The starting design was a 119-residue nanobody modelled against a bacterial NUDIX hydrolase. All structures and binding outcomes described here were computed, not measured.

Target sequence: MGIHDTFRFGAHAMIFNHENQVLLLKRTYGNKGWSLPGGAVDPGETIHQALFRECKEELGIDVMHPILIGIYYHSKINTQAAIFRCEIPEDAKIVLSTEHLDLKWFDLAALSESQRIRAEDALHFQGQVLSRTF

Starting nanobody: DVQLVESGGGLVQAGGSLRLSCAASGFTVKDYNMYWGRQAPGKGREWVSGIFGILRITAYAKSVKGRFTISRDNAKNTLYLQMNNLKPEDTALYYCARIVKGREDDYYWGQGTQVTVSS

Predicted starting complex, target first:
Amino acid sequence: MGIHDTFRFGAHAMIFNHENQVLLLKRTYGNKGWSLPGGAVDPGETIHQALFRECKEELGIDVMHPILIGIYYHSKINTQAAIFRCEIPEDAKIVLSTEHLDLKWFDLAALSESQRIRAEDALHFQGQVLSRTF
Amino acid sequence: DVQLVESGGGLVQAGGSLRLSCAASGFTVKDYNMYWGRQAPGKGREWVSGIFGILRITAYAKSVKGRFTISRDNAKNTLYLQMNNLKPEDTALYYCARIVKGREDDYYWGQGTQVTVSS
């Protein structure tokens, strides 16, 4: 095992509305599933910079008050995902990029197991950054 | 039963405006996330706009940014889409939608209202 081993790394926003529903975006590519706003961290950026860049690109707004909840390892895709709880303005006007087909607010019960666990971690965050393997 | 009835479509010249309405019954519009979608001939359904929750967070597809405005009138239980500066590529059947509770890939849809934009 060496220091040259690599991981994919992503930064994503966990955004709740007042009903504790989670904002997800439907991708135009890949498996065309629903995912959190965010994406890959590019060489030369911090996870915060990637978060803000991706959210601005995908939502057309500046997310506010990012709190790092945890870093989650998704073993099947060799990816470390940094998850930030973020806020958006109450009357935000979201504009989707061409990379996404749809936007929905999901009840936690409708989320996949891994997404639900990450959302619950964000709702109950007590200041200690978490790590989990999926 | 949940019903959604769209109206306000028609034939309009490029650059023109239309306001679509979606009269809802069987539920209270302000309590649900509400959406406008469209389907052009031979194409799949395209998400256009949404209005979310009591706080009126709104969202728009990039193709309609700055031209379309979603709104609602809670007293009339009605959703609106104001469409300005219409283009031929906006030609489509427009419909409003609400998610079926507990089934995030299922929607209640209206029958739609046709918008045709001529050059």
């Amino acid at each position: 095992m060496g220091i040259h081993d690599t991981f994919r790394f992503g930064a994503h926003a966990m955004i709740f509305n007042h009903e504790n529903q989670v904002l997800l975006l439907k991708r135009t590519y890949g498996n065309k599933g629903w995912s959190l706003p965010g994406g890959a961290v590019d060489p030369g950026e911090t996870i915060h910079q990637a978060l803000f860049r991706e959210c601005k690109e995908e939502l057309g707004i500046d997310v506010m008050h990012p709190i790092l909840i945890g870093i989650y390892y998704h073993s099947k895709i060799n990816t470390q995902a940094a998850i930030f709880r973020c806020e958006i303005p109450e009357d935000a006007k979201i504009v989707l990029s061409t990379e996404h087909l749809d936007l929905k607010w999901f009840d936690l019960a409708a989320l996949s197991e891994s997404q639900r666990i990450r959302a619950e971690d964000a709702l109950h965050f007590q200041g200690q950054v978490l790590s989990r393997t999926f | 039963d949940v019903q959604l009835v769209e109206s306000g479509g028609g034939l309009v010249q490029a650059g023109g405006s239309l306001r679509l309405s979606c009269a809802a019954s069987g539920f209270t519009v302000k309590d649900y996330n509400m959406y406008w979608g469209r389907q052009a001939p031979g194409k799949g359904r395209e998400w256009v706009s949404g209005i979310f929750g009591i706080l009126r967070i709104t969202a728009y597809a990039k193709s309609v940014k700055g031209r379309f405005t979603i709104s609602r009138d809670n007293a009339k239980n009605t959703l609106y889409l104001q469409m300005n500066n219409l283009k031929p590529e906006d030609t489509a059947l427009y419909y409003c939608a609400r998610i079926v509770k507990g089934r995030e890939d299922d929607y209640y849809w209206g029958q739609g209202t046709q918008v045709t934009v001529s050059s």

Residues are numbered sequentially along each chain, without an antibody scheme. The binder's T58 and Y60 paired backbone to backbone with target A92, I94 and L96. In CDR2, F52 rested on target L103 and W105, while framework W47 met target L96 and D102. CDR3 gathered around target K104.

## Variant 1

Replacing F with M at position 52 and D with P at position 105 was predicted to impair binding. Binder F52 had lain against target L103 and W105, and binder D105 had formed a salt bridge with target K104. The variant could not be placed reliably, and either replacement may have been responsible.

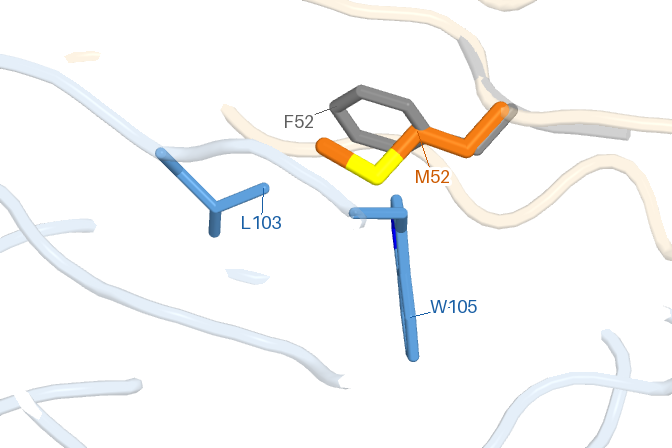
F to M at position 52, overlaid on the earlier pose, with the old side chain gray, the new one orange and target L103 and W105 blue. Dashes in these pictures mark polar contacts in a single prediction; some don't hold up in repeat predictions, and the text doesn't count them.

## Variant 2

A to L at position 59, with D to W at position 105, ranked lower than the start. The small A59 had fitted against target I94. No dependable pose emerged, so crowding there and loss of the salt bridge remained only possible causes.

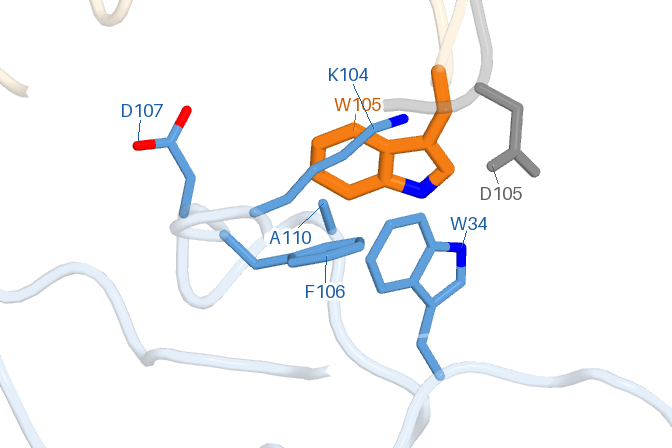
D to W at position 105, overlaid on the earlier pose near target W34, K104 and F106.

## Variant 3

I to L at position 99 and Y to I at position 107 gave a predicted loss. Both original residues had touched target K104, the tyrosine through a hydrogen bond that an isoleucine side chain cannot make. The new contacts were uncertain.

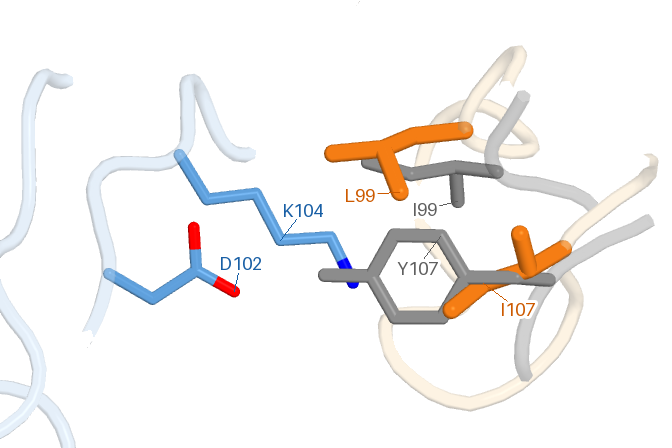
I to L at position 99 and Y to I at position 107, with target D102 and K104.

## Variant 4

N to W at position 33 was expected to reduce affinity, leaving the start as the incumbent. This CDR1 asparagine had sat against target W105. A bulky indole may have fitted poorly, though no trustworthy pose showed this.

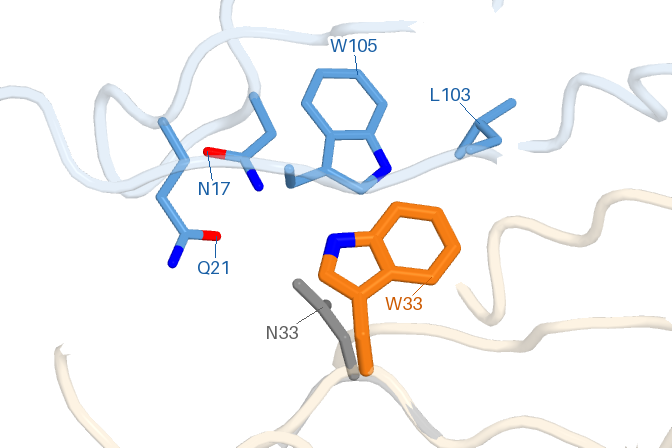
N to W at position 33, overlaid on the earlier pose near target L103 and W105.

## Variant 5

I to R at position 54 and E to P at position 104 ranked higher, and the pair was carried forward. Neither residue at position 54 made steady target contact. Binder P104 kept the glutamate's backbone hydrogen bond to target K104 and its packing against target F106 and A110, while removing a negative charge near target D107. Relief of that repulsion plausibly helped, although neither replacement was tested alone.

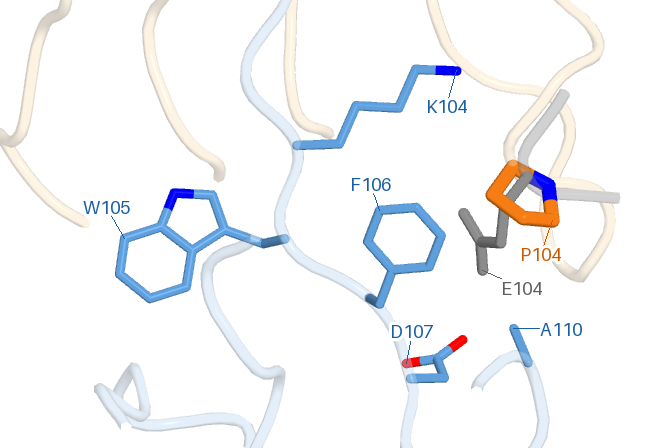
E to P at position 104, with target K104, F106, D107 and A110.

## Variant 6

I to D at position 99 brought a large predicted gain and became the incumbent. The isoleucine had packed against target K104, which the aspartate only grazed. Binder L55 gained contact with target W105 and binder P104 with target W34, while binder I57 lost target I88 and E90. An acid may suit the lysine's surroundings better than a hydrocarbon, but the contacts did not explain so large an effect.

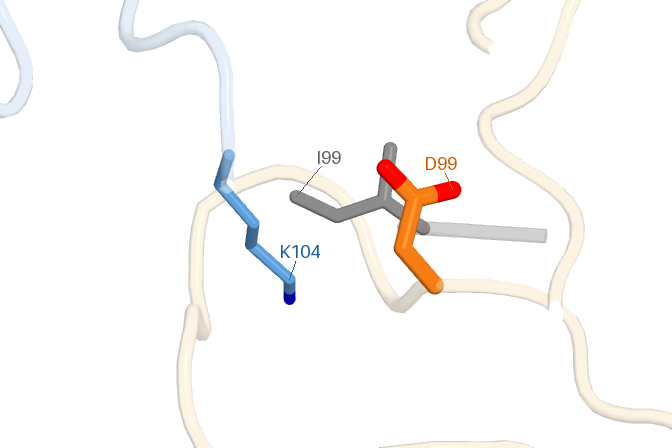
I to D at position 99, beside target K104.

## Variant 7

T to W at position 58, D to F at position 105 and D to Q at position 106 ranked far lower. In the incumbent, T58 paired with the target backbone, and D105 now formed a salt bridge with target K26 and a hydrogen bond with target W34. Binder D106 hardly reached the target. A phenylalanine side chain could supply neither polar interaction, but without a reliable pose the cause stayed open.

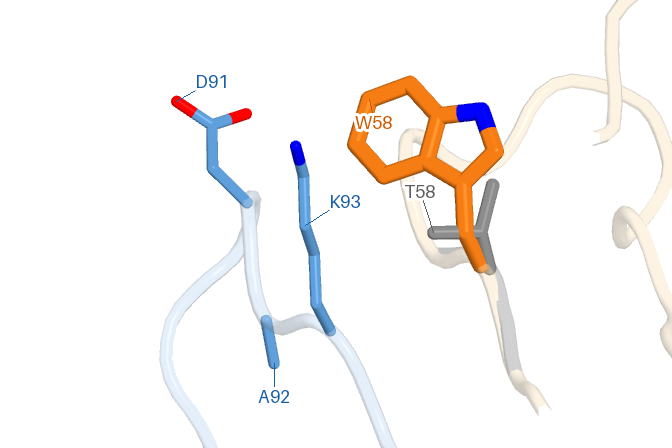
T to W at position 58, with target D91, A92 and K93.

## Variant 8

I to F at position 57, P to M at position 104 and D to F at position 105 were predicted to impair binding severely. Binder I57 had nestled among target A92, I94 and W105, and binder P104 against target W34 and F106. The new arrangement was uncertain, though losing the acid at position 105 was again a suspect.

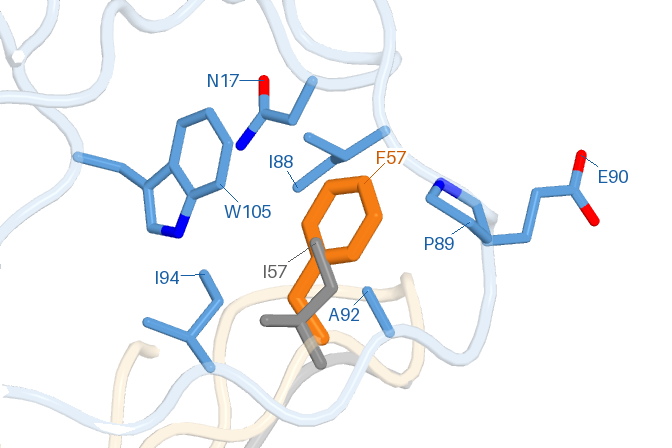
I to F at position 57, with target I88, A92, I94 and W105.

## Variant 9

A predicted loss followed F to M at position 52 and L to S at position 55. Methionine still reached target L103 and W105, but serine gave up the leucine's contacts with target N17, H18 and W105. Reduced nonpolar coverage may have contributed, as may the missing aromatic ring.

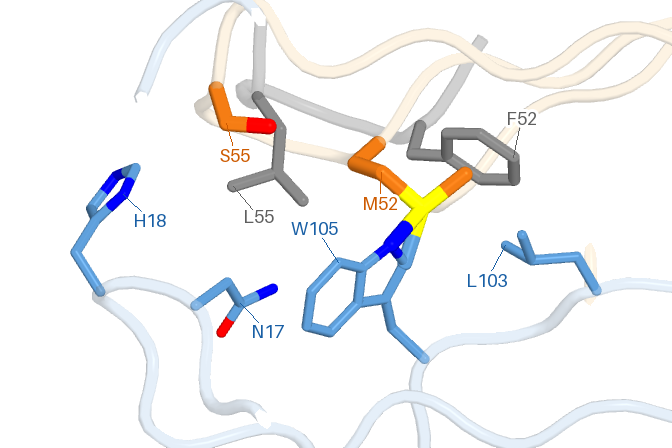
F to M at position 52 and L to S at position 55, with target N17, H18, L103 and W105.

## Variant 10

Y to R at position 35, R to G at position 54 and P to I at position 104 were expected to reduce affinity sharply. Binder position 35 traded packing against target K104 for a salt bridge with target D102, and position 54 still made no steady contact. Binder I104 retained the proline's packing but lost its backbone hydrogen bond. Removing proline and adding glycine may also have loosened the loops.

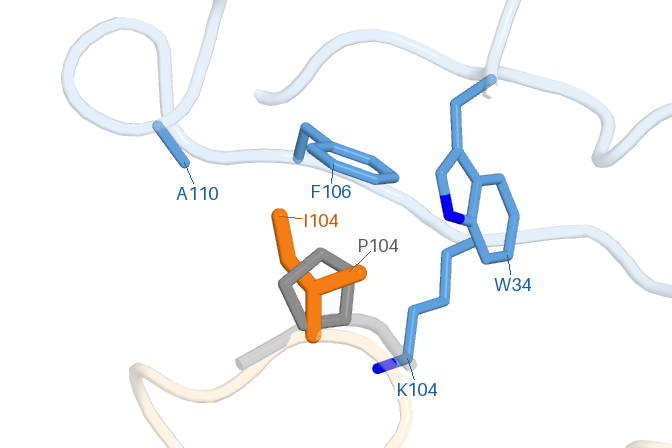
P to I at position 104, with target W34, K104 and F106.

## Variant 11

With Y to Q at position 35 and F to R at position 52, the design ranked far lower. The two rings had covered target K104, L103 and W105. No convincing pose was found; a charge on the nonpolar patch beneath position 52 was one plausible cause.

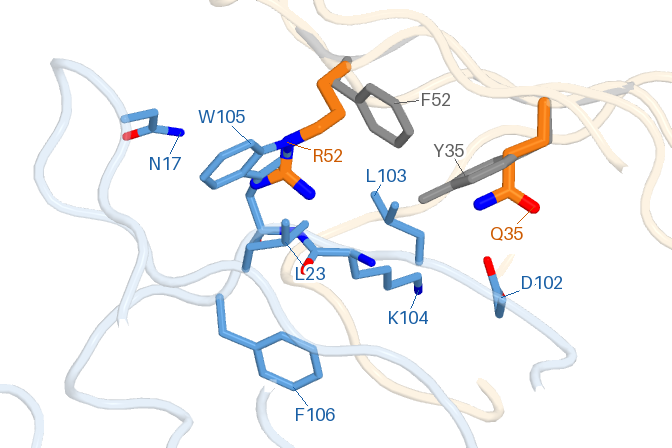
F to R at position 52 and Y to Q at position 35, overlaid on the earlier pose near target L103, K104 and W105.

## Variant 12

F to L at position 52, I to L at position 57 and P to L at position 104 produced a large predicted loss. All three leucines kept their predecessors' partners, so local contacts offered little explanation. Elsewhere, binder L55 lost target N17 and W105, and binder R56 lost target D91, suggesting that CDR2 had shifted.

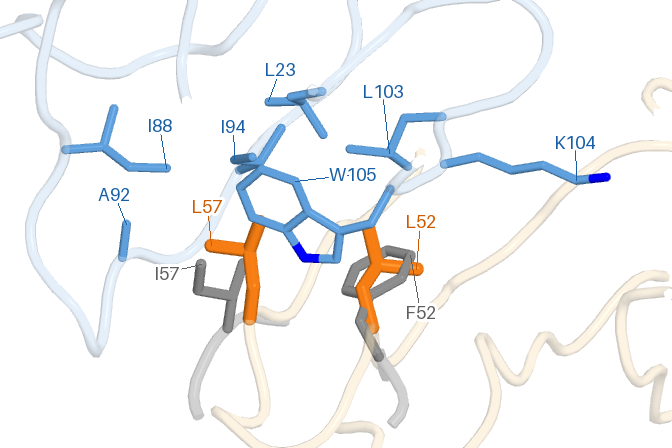
I to L at position 57 and F to L at position 52, with target I88, I94, L103 and W105.

## Variant 13

On its own, F to L at position 52 ranked lower. Leucine touched target L103 but no longer target W105, and the neighbouring CDR2 contacts were lost as in variant 12. A new salt bridge from binder R54 to target E19 apparently did not compensate. The phenyl ring may help seat the whole loop.

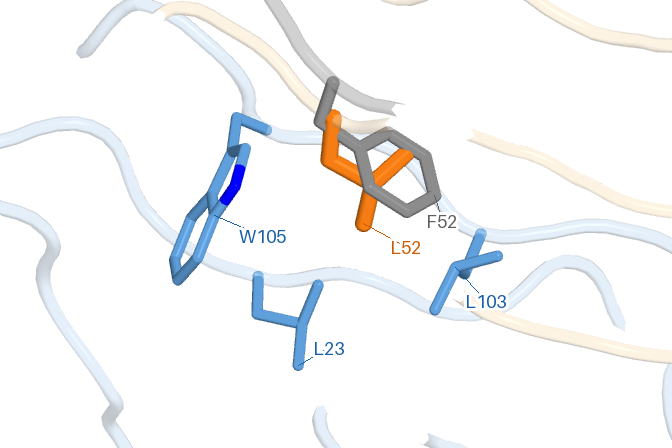
F to L at position 52, with target L23, L103 and W105.

## Variant 14

F to Y at position 52, I to M at position 57 and Y to Q at position 107 were predicted to impair binding greatly. Both CDR2 replacements kept their packing and added hydrogen bonds to the target backbone. Glutamine, however, lost the tyrosine's hydrogen bond to target D102 and most of its contact with target K104, which may have outweighed those additions.

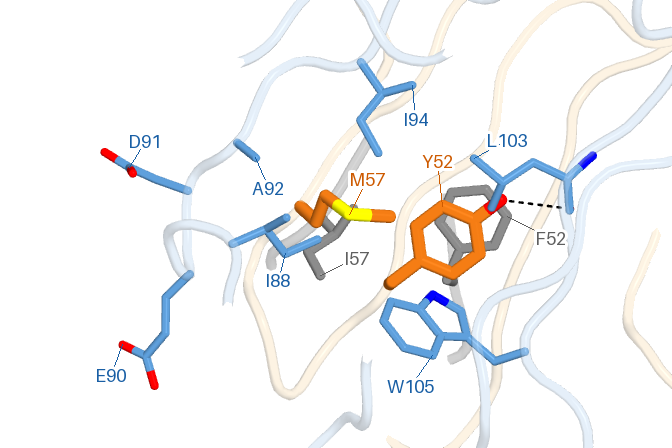
I to M at position 57 and F to Y at position 52, with target E90, I94, L103 and W105.

## Variant 15

R to Y at position 103, P to W at position 104 and Y to H at position 107 ranked far below the incumbent. Binder Y103 gained a backbone hydrogen bond to target K104, and binder W104 kept the proline's contacts. The histidine made no steady contact, and binder D105 lost its salt bridge to target K26. Either loss could have mattered.

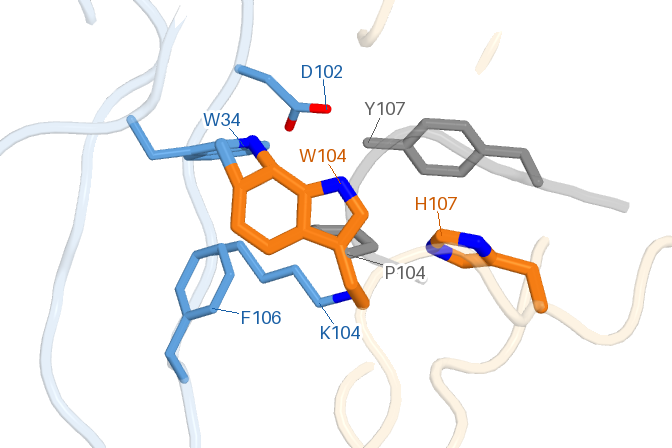
P to W at position 104 and Y to H at position 107, with target W34, D102, K104 and F106.

## Variant 16

N to Y at position 33, V to I at position 100 and R to K at position 103 were expected to enhance affinity, and all were kept. Where the asparagine had only brushed target W105, tyrosine lay against target D102 and K104 and hydrogen-bonded to target D102 and the backbone of target L103. Binder positions 100 and 103 still made little or no contact. Tyrosine was therefore the likeliest contributor, perhaps through a hydroxyl that the earlier tryptophan lacked, but it was not tested alone.

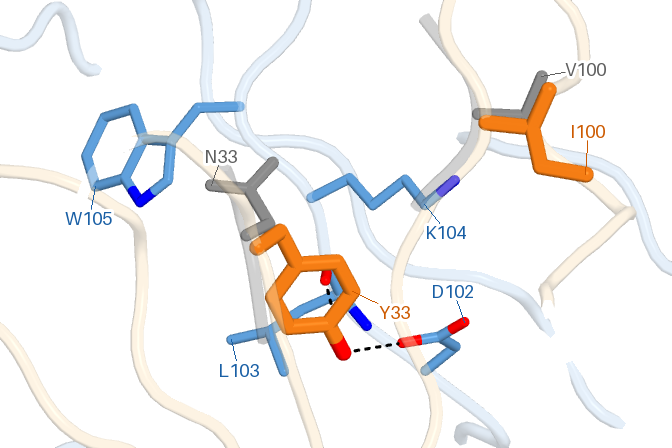
N to Y at position 33 and V to I at position 100, with target D102, L103, K104 and W105.

## The final design and the target's preferences

Variant 16 was the best design overall and ranked far above the start, carrying Y33, R54, D99, I100, K103 and P104.

Final nanobody: DVQLVESGGGLVQAGGSLRLSCAASGFTVKDYYMYWGRQAPGKGREWVSGIFGRLRITAYAKSVKGRFTISRDNAKNTLYLQMNNLKPEDTALYYCARDIKGKPDDYYWGQGTQVTVSS

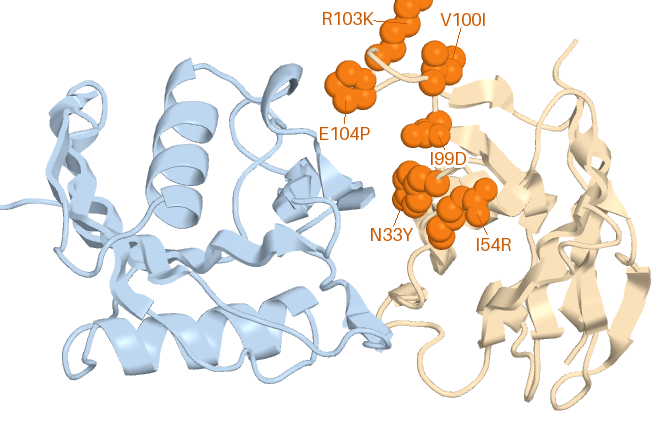
The final complex, with the target pale blue, the binder pale orange and side chains that differ from the start as orange spheres.

The predictions favored a binder whose T58 and Y60 pair with the backbone of target A92, I94 and L96. Beside that pairing, they favored phenylalanine at binder position 52 and nonpolar side chains at 55 and 57 around target W105, with tyrosines at binder positions 33 and 107 engaging target D102 and K104. In CDR3, they favored aspartate at 99, the only gain isolated to one replacement, along with proline at 104 against target W34 and F106 and aspartate at 105 facing target K26.

Mostly on the evidence of combined replacements, the predictions argued against replacing binder F52, D105 or Y107, shrinking binder L55, or placing an acid near target D107. Extra hydrogen bonds or salt bridges did not secure a predicted gain when established packing was lost.